The starting design is a helical minibinder of 68 residues that rests its second and third helices against carboxyvinyl-carboxyphosphonate phosphorylmutase from Lactobacillales.

Starting design: MTVQEQLDAILEMVKNAKTEEEKVAVADTFNAFQRANYEEYLEIASPDQLGAIAEVQEQGIAIKKARQ

Target: MTQANLLTYLDNHPETIIPASGDGNTFTSLNSQNFPAILIDGTLAANNLIAEDSEGMLTLSEYAKFLRDMRLKKNSLLIADLQSGFGNPLNTFYSAKELERSGGDILLLNDQTYPAHTTAEPITTTPEDLIGKLRAAKDALENPATQIWIKLEGIQSYGIDGIIQRIGYLAKAGADAIAIDHYDADQLAQLAETKLPLPLMATWEPGTKQIAGISGWLDKGYLPSVIKRAQLEAINYIKQGGLTYAEK

The predicted pose of the binder on its target:
């Protein structure tokens, strides 16, 4: 499947959830299930590799090494997490080049300041910085099939009109698709009814109501969260000397 | 006014916006213009022009939200 064929597939199967992974165990399980793409999530990778909850704490080299390891085993397109570009637009140029060469079929660039997701509240970068990073990433690509998807995380700051505006200038600057995070149901419904110059996707978690007009869903890390819950239950069992509360 | 003339006027408003009221006016004016002319203005506006408007529009929206 090519990246262009993936966008067509999502248009025809808009309920598709693209799963997220950050470790070999989760990736192996997903890779056997014929998903069209797998997101190699930066935060899940930071948690796995360096025990951090923020993708911005993981270096490009650490992430790229993990991406290369997954590339060797993949049966699906890989969405590589370009984060907020690992710095300024010049850093984004070199990071996009590294991630494409490391097996990123699609590079996911978010609109956050670098280091991404290291504060309690999202800090959205300027339009000038985001445009500069997108242009730099596009200029770095060697394979014309490689795509740049933009994750917009600031809808609560700039509203639906701000989202529509950003999709407009990102399309002209060469983005291939948009994913919206931090939306509420009314906001997503209004966007789904709007004619836009790029495919529109949204983030997904259990309980998300999928709607017509959204063409694909990016999992926020459901499978790793289920595993983490099971691990905490198993740890509690070990702490109890192999007994449940009811057995004591 | 043509779509180009409206865009030029908005870009001038962006350049001159200093007060909170002026920034809110940019946001209100641009949001209405965008909704009415989305496909056409994308053909004539550069990413840099749209980005410059977006910076002031975002400030205007934040001011309106803070007043609620």
């Amino acid at each position: 499947m090519t990246q262009a064929n993936l966008l067509t597939y999502l248009d025809n199967h808009p309920e598709t959830i693209i799963p997220a992974s950050g470790d070999g165990n989760t990736f192996t399980s997903l890779n056997s299930q014929n998903f069209p793409a797998i997101l190699i999530d930066g935060t899940l990778a930071a948690n796995n590799l360096i025990a951090e909850d923020s993708e911005g704490m993981l270096t490009l080299s650490e992430y790229a090494k993990f991406l290369r390891d997954m590339r060797l085993k993949k049966n699906s397109l890989l969405i590589a997490d370009l984060q907020s570009g690992f710095g300024n637009p010049l850093n984004t140029f070199y990071s996009a080049k590294e991630l494409e060469r490391s097996g990123g079929d699609i590079l996911l660039l978010n609109d956050q300041t670098y280091p991404a997701h290291t504060t309690a509240e999202p800090i959205t970068t300027t339009p000038e910085d985001l445009i500069g990073k997108l242009r730099a990433a596009k200029d770095a690509l060697e394979n014309p099939a490689t795509q740049i998807w933009i994750k917009l995380e600031g809808i609560q700051s700039y509203g639906i009109d701000g989202i529509i505006q950003r999709i407009g200038y990102l399309a002209k600057a060469g983005a291939d698709a948009i994913a919206i995070d931090h939306y509420d149901a009314d906001q997503l419904a209004q966007l789904a009814e709007t004619k836009l110059p790029l495919p529109l996707m949204a983030t997904w978690e259990p309980g998300t109501k999928q709607i017509a007009g959204i063409s694909g869903w990016l999992d926020k890390g459901y499978l790793p969260s289920v595993i983490k819950r099971a691990q905490l239950e198993a740890i509690n069992y070990i702490k109890q000397g192999g007994l449940t509360y009811a057995e004591k | 006014m043509t779509v180009q003339e409206q865009l030029d006027a908005i870009l001038e408003m962006v350049k001159n916006a200093k007060t909170e009221e002026e920034k809110v006016a940019v946001a209100d004016t641009f949001n209405a213009f965008q909704r009415a002319n989305y496909e056409e203005y994308l053909e004539i506006a550069s990413p840099d022009q749209l980005g410059a408007i977006a910076e002031v529009q975002e400030q205007g929206i934040a001011i309106k939200k803070a007043r609620q």

All structures and outcomes here are computed predictions, and none has been measured in an experiment.

The binder sits mainly along the target helix that carries D161, I164, Q165, G168, Y169 and K172. From the binder's second helix, Q34 and Y38 hydrogen-bond to that helix's backbone, while N31 and R35 meet target D161. The third helix runs from P47 and D48, near target I131 and R135, to E58 and I61, which lie against target Y158. Each variant mutates the working design, the highest-ranked binder so far.

What happens when N31Y puts an aromatic ring on the binder's second helix?

Result: The variant ranks far lower and is set aside. N31 rests against target D161, but with tyrosine the binder has no reliably predicted placement. The ring may be too bulky for this spot, though there are no trustworthy new contacts to confirm it.

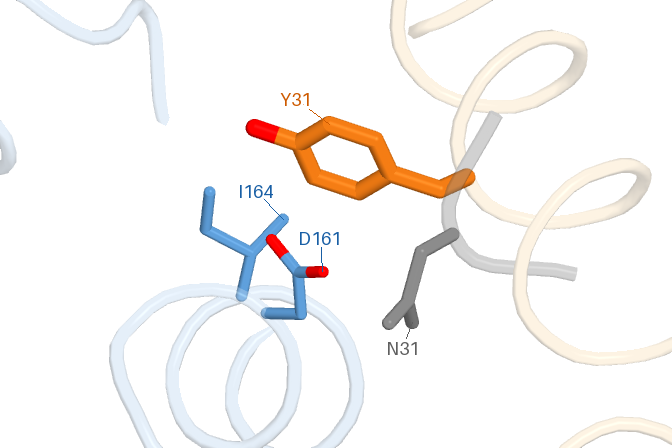
N31Y beside target D161 and I164, with the old side chain gray, the new one orange and target residues blue. Throughout, dashed lines are the polar contacts of just the one model drawn; only those that persist from model to model count as bonds in the text.

How does the binder respond to R35L, one turn along the same helix?

Result: The predicted loss is large, and arginine stays. R35 forms a salt bridge with target D161, which uncharged leucine cannot do, and the modelled complex becomes uncertain. This suggests that the charge pair helps to position the helix.

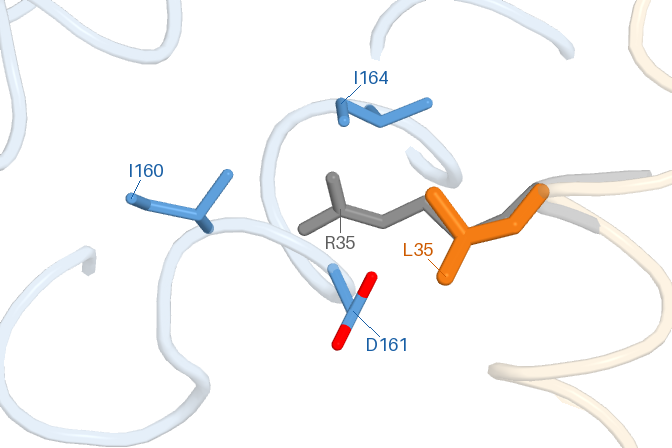
R35L laid onto the earlier design's pose, with target I160, D161 and I164.

What does E43H do near the end of the second helix?

Result: The variant ranks far higher and becomes the working design. Glutamate and histidine both only graze target K172, so the local contacts do not explain the gain. Elsewhere, binder A54 now meets target Y169, and binder Q57 lies against target Q165 and hydrogen-bonds to the backbone of D161. The benefit may come indirectly, through the seating of the third helix.

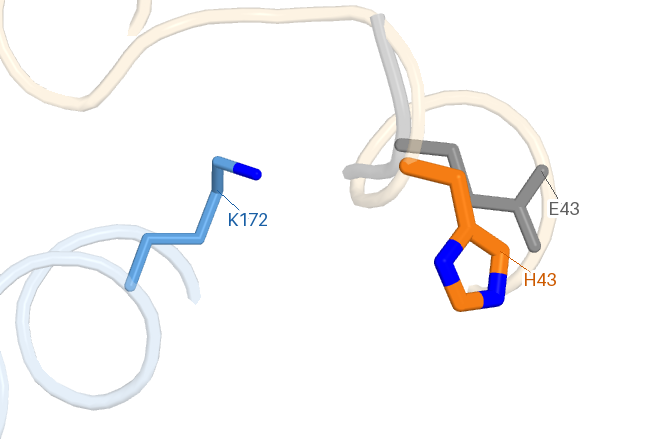
E43H with target K172.

And P47V, at the start of the third helix?

Result: The modelled interface improves, and V47 is carried forward. In the working design, proline touches target K172 and A173. Valine keeps both and also reaches I131 and R135, so its branched, nonpolar side chain probably fills the space between the two target helices more fully.

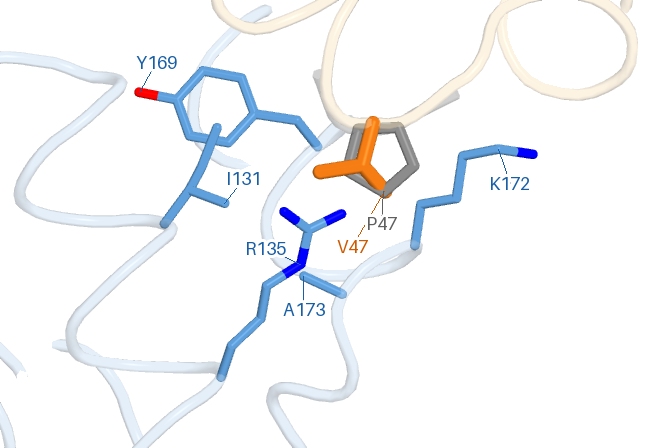
P47V among target I131, R135, Y169, K172 and A173.

What comes of L50M, which exchanges one hydrophobic side chain for another on the third helix?

Result: Computed binding goes up, and M50 joins the working design. Like leucine, methionine lies against target Y169 and makes a backbone hydrogen bond to Q165, but it also reaches G168. Glycine leaves an open patch on a helix, which a long, flexible side chain can cover. That apparently outweighs binder A54 losing touch with target Y169.

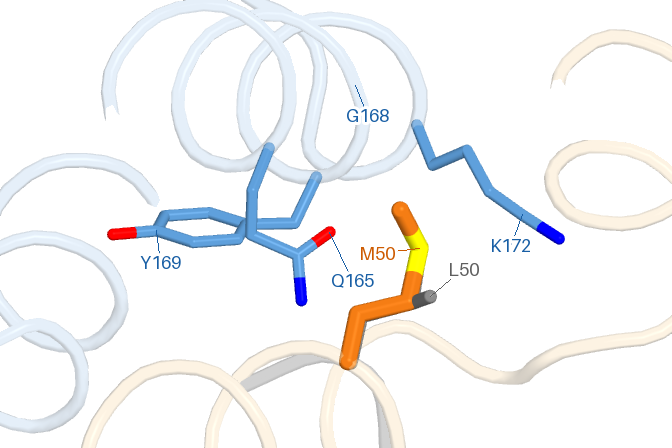
L50M with target Q165, G168, Y169 and K172.

Suppose Q34D places a shorter, acidic residue on the second helix: what follows?

Result: The predicted effect is negative, so glutamine remains. Q34 hydrogen-bonds to the backbone of target D161 and Q165 and presses against I164 and Q165, whereas aspartate scarcely reaches I164. A new hydrogen bond from binder N31 to target D161 does not compensate. Lost reach is a likely cause, perhaps together with a negative charge near D161.

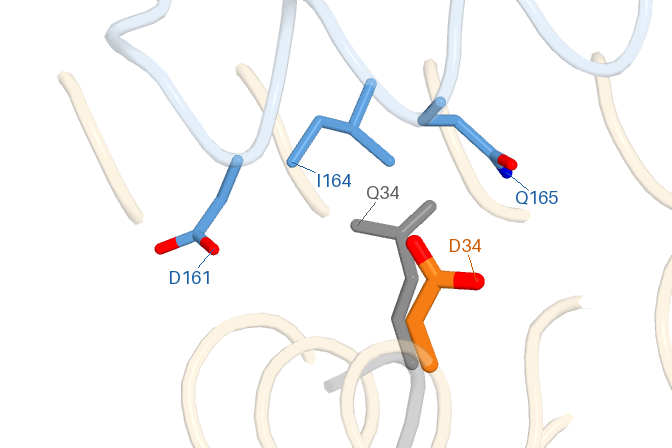
Q34D with target D161, I164 and Q165.

How does M50V fare, with a compact, branched residue facing the central target helix?

Result: Computed binding drops sharply, and methionine is kept. Valine retains the backbone hydrogen bond to target Q165 and the contact with Y169 but gives up G168, while binder A54 regains target Y169. Leucine also misses G168, so that contact alone may not account for so large a loss. Valine's still shorter reach and weaker preference for helices could both contribute.

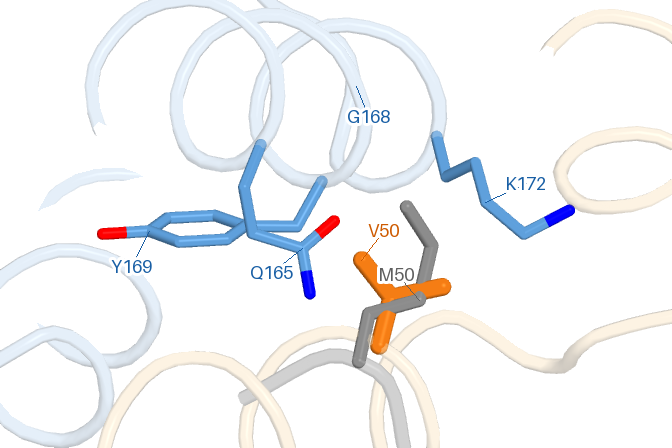
M50V with target Q165, G168, Y169 and K172.

What about I61M, farther along the third helix?

Result: The modelled interface deteriorates, and isoleucine stays. Both residues lean on target Y158, and the differences appear elsewhere. Binder Q34 and Y41 lose their packing against target I164 and Q165, respectively, and binder Q57 shifts its hydrogen bond from the backbone of target D161 to that of Y158. Binder A54 gains target Y169, and binder E58 bonds to target S157. These mixed changes point to no single cause.

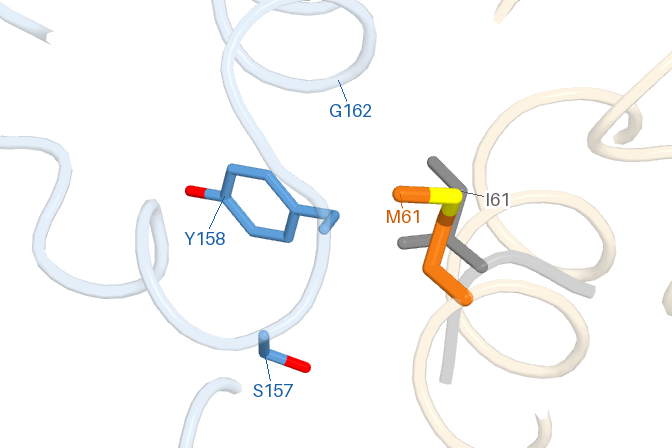
I61M with target S157, Y158 and G162.

What is the effect of reversing a charge on the third helix with E55R?

Result: The ranking is about the same, and the working design stands. E55 touches target P127 and hydrogen-bonds to the backbone of E128, close to that residue's negative charge. Arginine contacts both and forms a salt bridge with E128, while binder A54 picks up target Y169. The better charge match may count for little because water screens the pair.

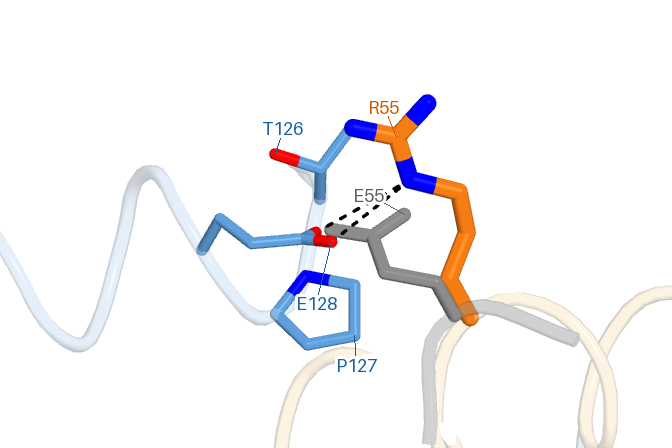
E55R with target T126, P127 and E128.

Where does Q34M lead, replacing an amide with a nonpolar side chain of similar length?

Result: Computed binding holds level, and Q34 is retained. Methionine gives up the hydrogen bonds to the target backbone but fits against D161, I164 and Q165, and binder R35 adds a contact with target I164. Taken with the aspartate variant, this suggests that a long, uncharged side chain matters more here than the hydrogen bonds themselves.

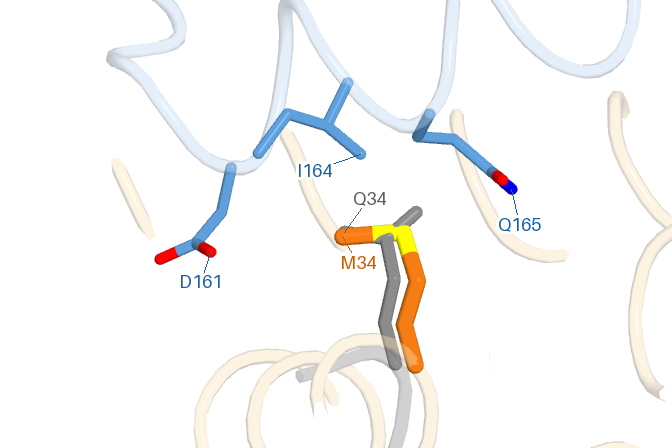
Q34M with target D161, I164 and Q165.

What if E39D shortens an acidic side chain on the second helix?

Result: The predicted effect is neutral, and the mutation is not adopted. In the working design, E39 only brushes target K195. Aspartate does likewise with the same charge, so little appears to be at stake.

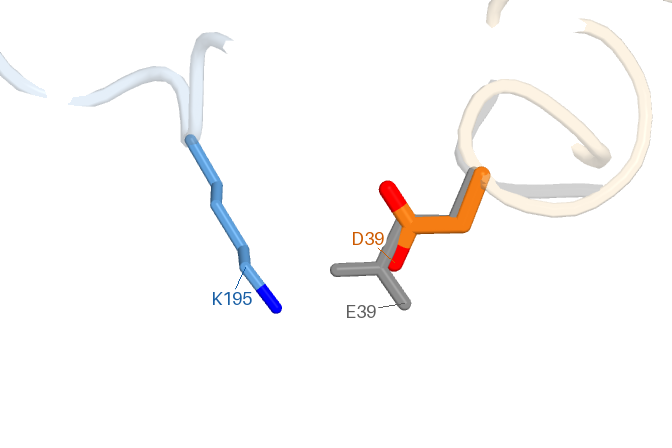
E39D with target K195.

How does E55Q compare, with an amide in place of the acid?

Result: There is no clear predicted gain or loss, so E55 stays. Glutamine rests on target T126 instead of engaging P127 and E128. Relief from charge repulsion might offset the lost contacts, or the position may simply contribute little.

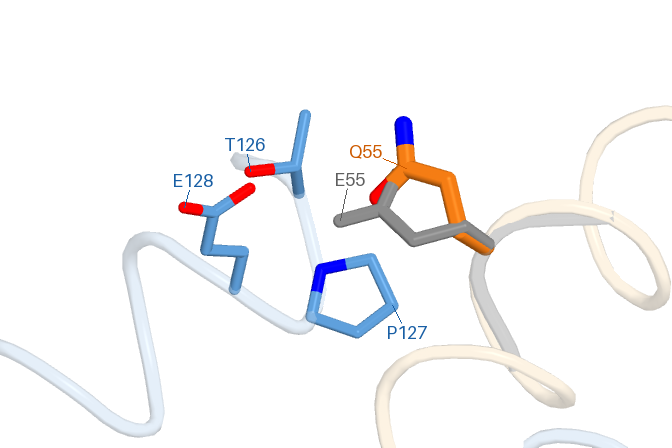
E55Q with target T126, P127 and E128.

What happens when F30T swaps a ring on the second helix for a small polar group?

Result: The variant ranks alongside the working design, which keeps F30. Phenylalanine lies against target Q165, which threonine hardly reaches. Around Q165, the backbone hydrogen bonds involving binder Q34 and M50 disappear, and Q34 bonds to the side chain instead while letting go of target I164. Binder Y38 gains target L196, and binder M50 gains target K172. These exchanges seem to balance.

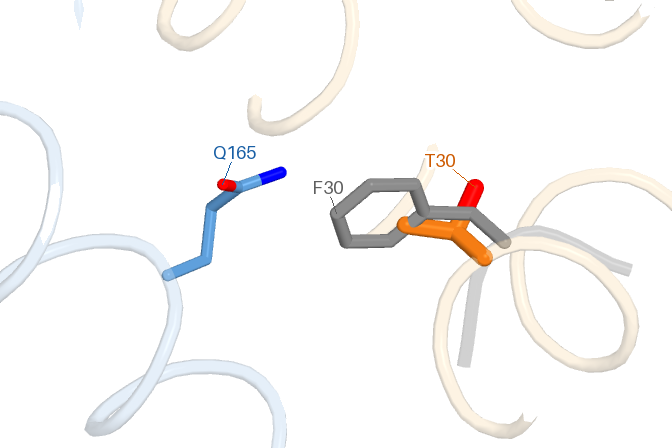
F30T with target Q165.

And Q57R, which adds a positive charge midway along the third helix?

Result: Computed binding is essentially unchanged, and glutamine is kept. Q57 hydrogen-bonds to the backbone of target D161 and touches Q165. Arginine bonds to the backbone of Y158 and lies against D161 without forming a salt bridge. Binder E55 gains packing against target E128, while target Q165 loses its contacts with binder Y41 and its hydrogen bond with binder M50. One arrangement appears to serve as well as the other.

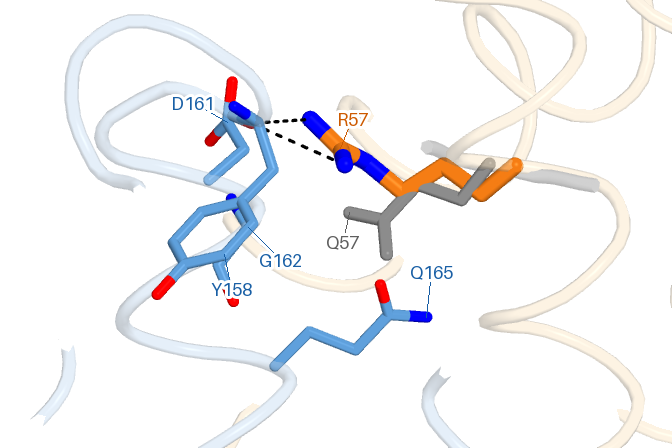
Q57R with target Y158, D161, G162 and Q165.

What does I61H do by setting a polar ring beside target Y158?

Result: The variant ranks about level, leaving I61 in place. Histidine contacts Y158 just as isoleucine does. Since methionine also makes that contact yet ranks lower, touching the tyrosine cannot by itself explain the preferences here.

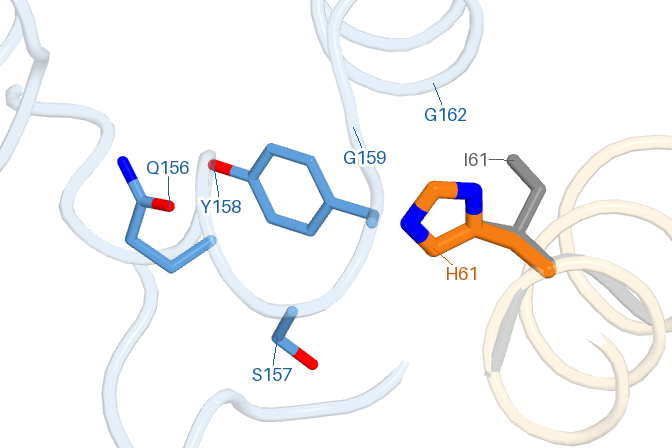
I61H with target Q156, S157, Y158, G159 and G162.

How does H43Y fare, with a larger ring near the end of the second helix?

Result: The modelled interface is no better or worse, and H43 remains. Both rings make only glancing contact with target K172. Whatever favors histidine over glutamate therefore seems to be shared by tyrosine, possibly the absence of a negative charge.

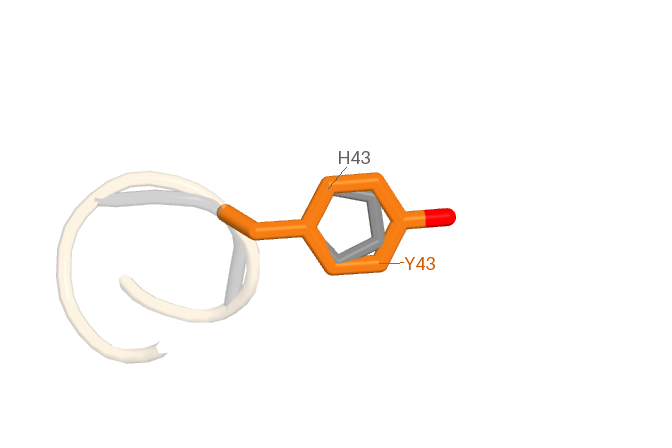
H43Y, with no target residue near enough to be drawn.

What follows when E39Q removes a charge from the second helix?

Result: Predicted binding stays about where it is, and glutamate is retained. Where E39 skims target K195, glutamine settles against it and hydrogen-bonds to its backbone. The added bond may do little more than replace one with water.

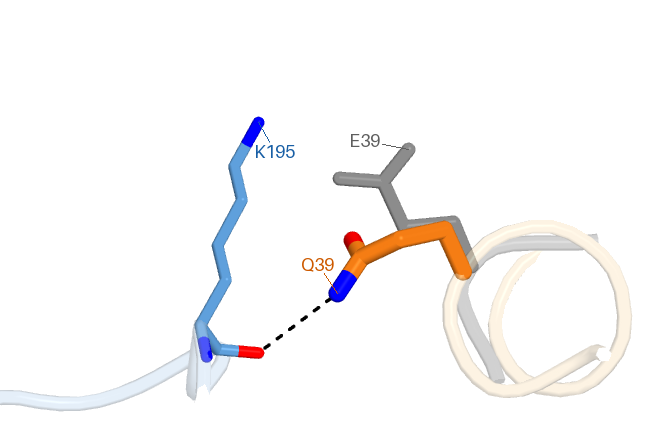
E39Q with target K195.

What about E55V, which brings a small hydrophobic residue to the third helix?

Result: The ranking hardly moves, and the working design is unchanged. Valine touches target P127 and E128, shedding both glutamate's hydrogen bond to the E128 backbone and its repulsive charge. With acid, base, amide and hydrocarbon all ranking alike, this position appears tolerant.

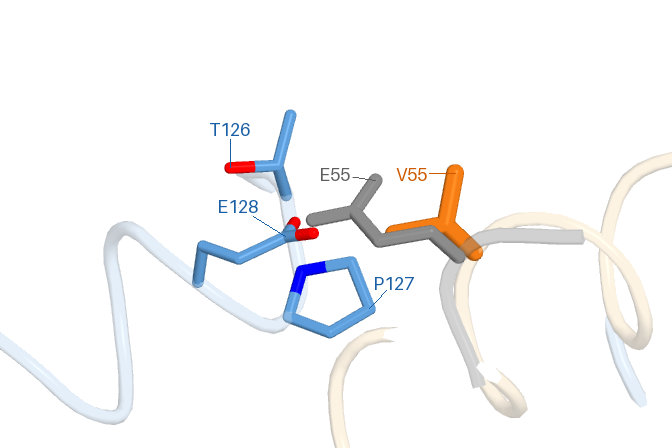
E55V with target T126, P127 and E128.

The best design overall is E43H+P47V+L50M, which ranks far higher than the start and has a confidently predicted interface.

Its sequence: MTVQEQLDAILEMVKNAKTEEEKVAVADTFNAFQRANYEEYLHIASVDQMGAIAEVQEQGIAIKKARQ

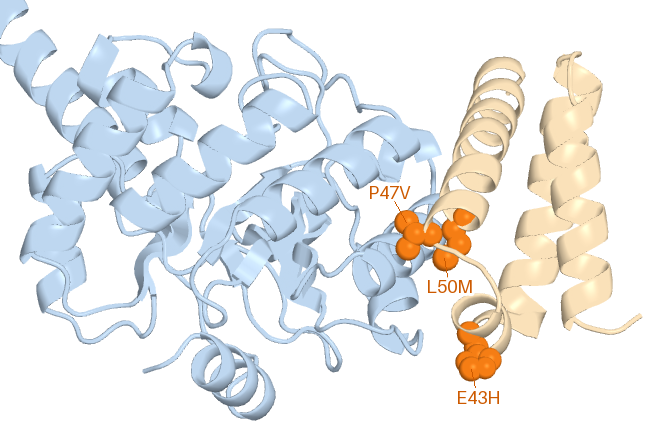
The whole final complex, with the target pale blue, the binder pale orange and the side chains that differ from the start as orange spheres.

What, then, does this target want from a binder? The predictions favor close coverage of the target helix from D161 to A173. On the binder's third helix, that means valine at 47 to span target I131, R135, K172 and A173, and methionine at 50 to cover target G168 and Y169. On the second helix, they favor a small residue such as asparagine at 31, arginine at 35 to pair with target D161, and a long, uncharged glutamine or methionine at 34. Histidine or tyrosine is preferred to glutamate at 43, apparently indirectly, and isoleucine or histidine suits 61.

Binder Y38, Y41 and L42 also line the modelled interface, and binder D48 and E58 form salt bridges with target R135 and R166, respectively, though no variant tests them. Positions 30, 39, 55 and 57 accept the substitutions tried without a predicted gain, even when a new hydrogen bond or salt bridge appears. The predictions argue most strongly against a bulky tyrosine at 31, an uncharged leucine at 35 and a short valine at 50, and they also disfavor aspartate at 34 and methionine at 61.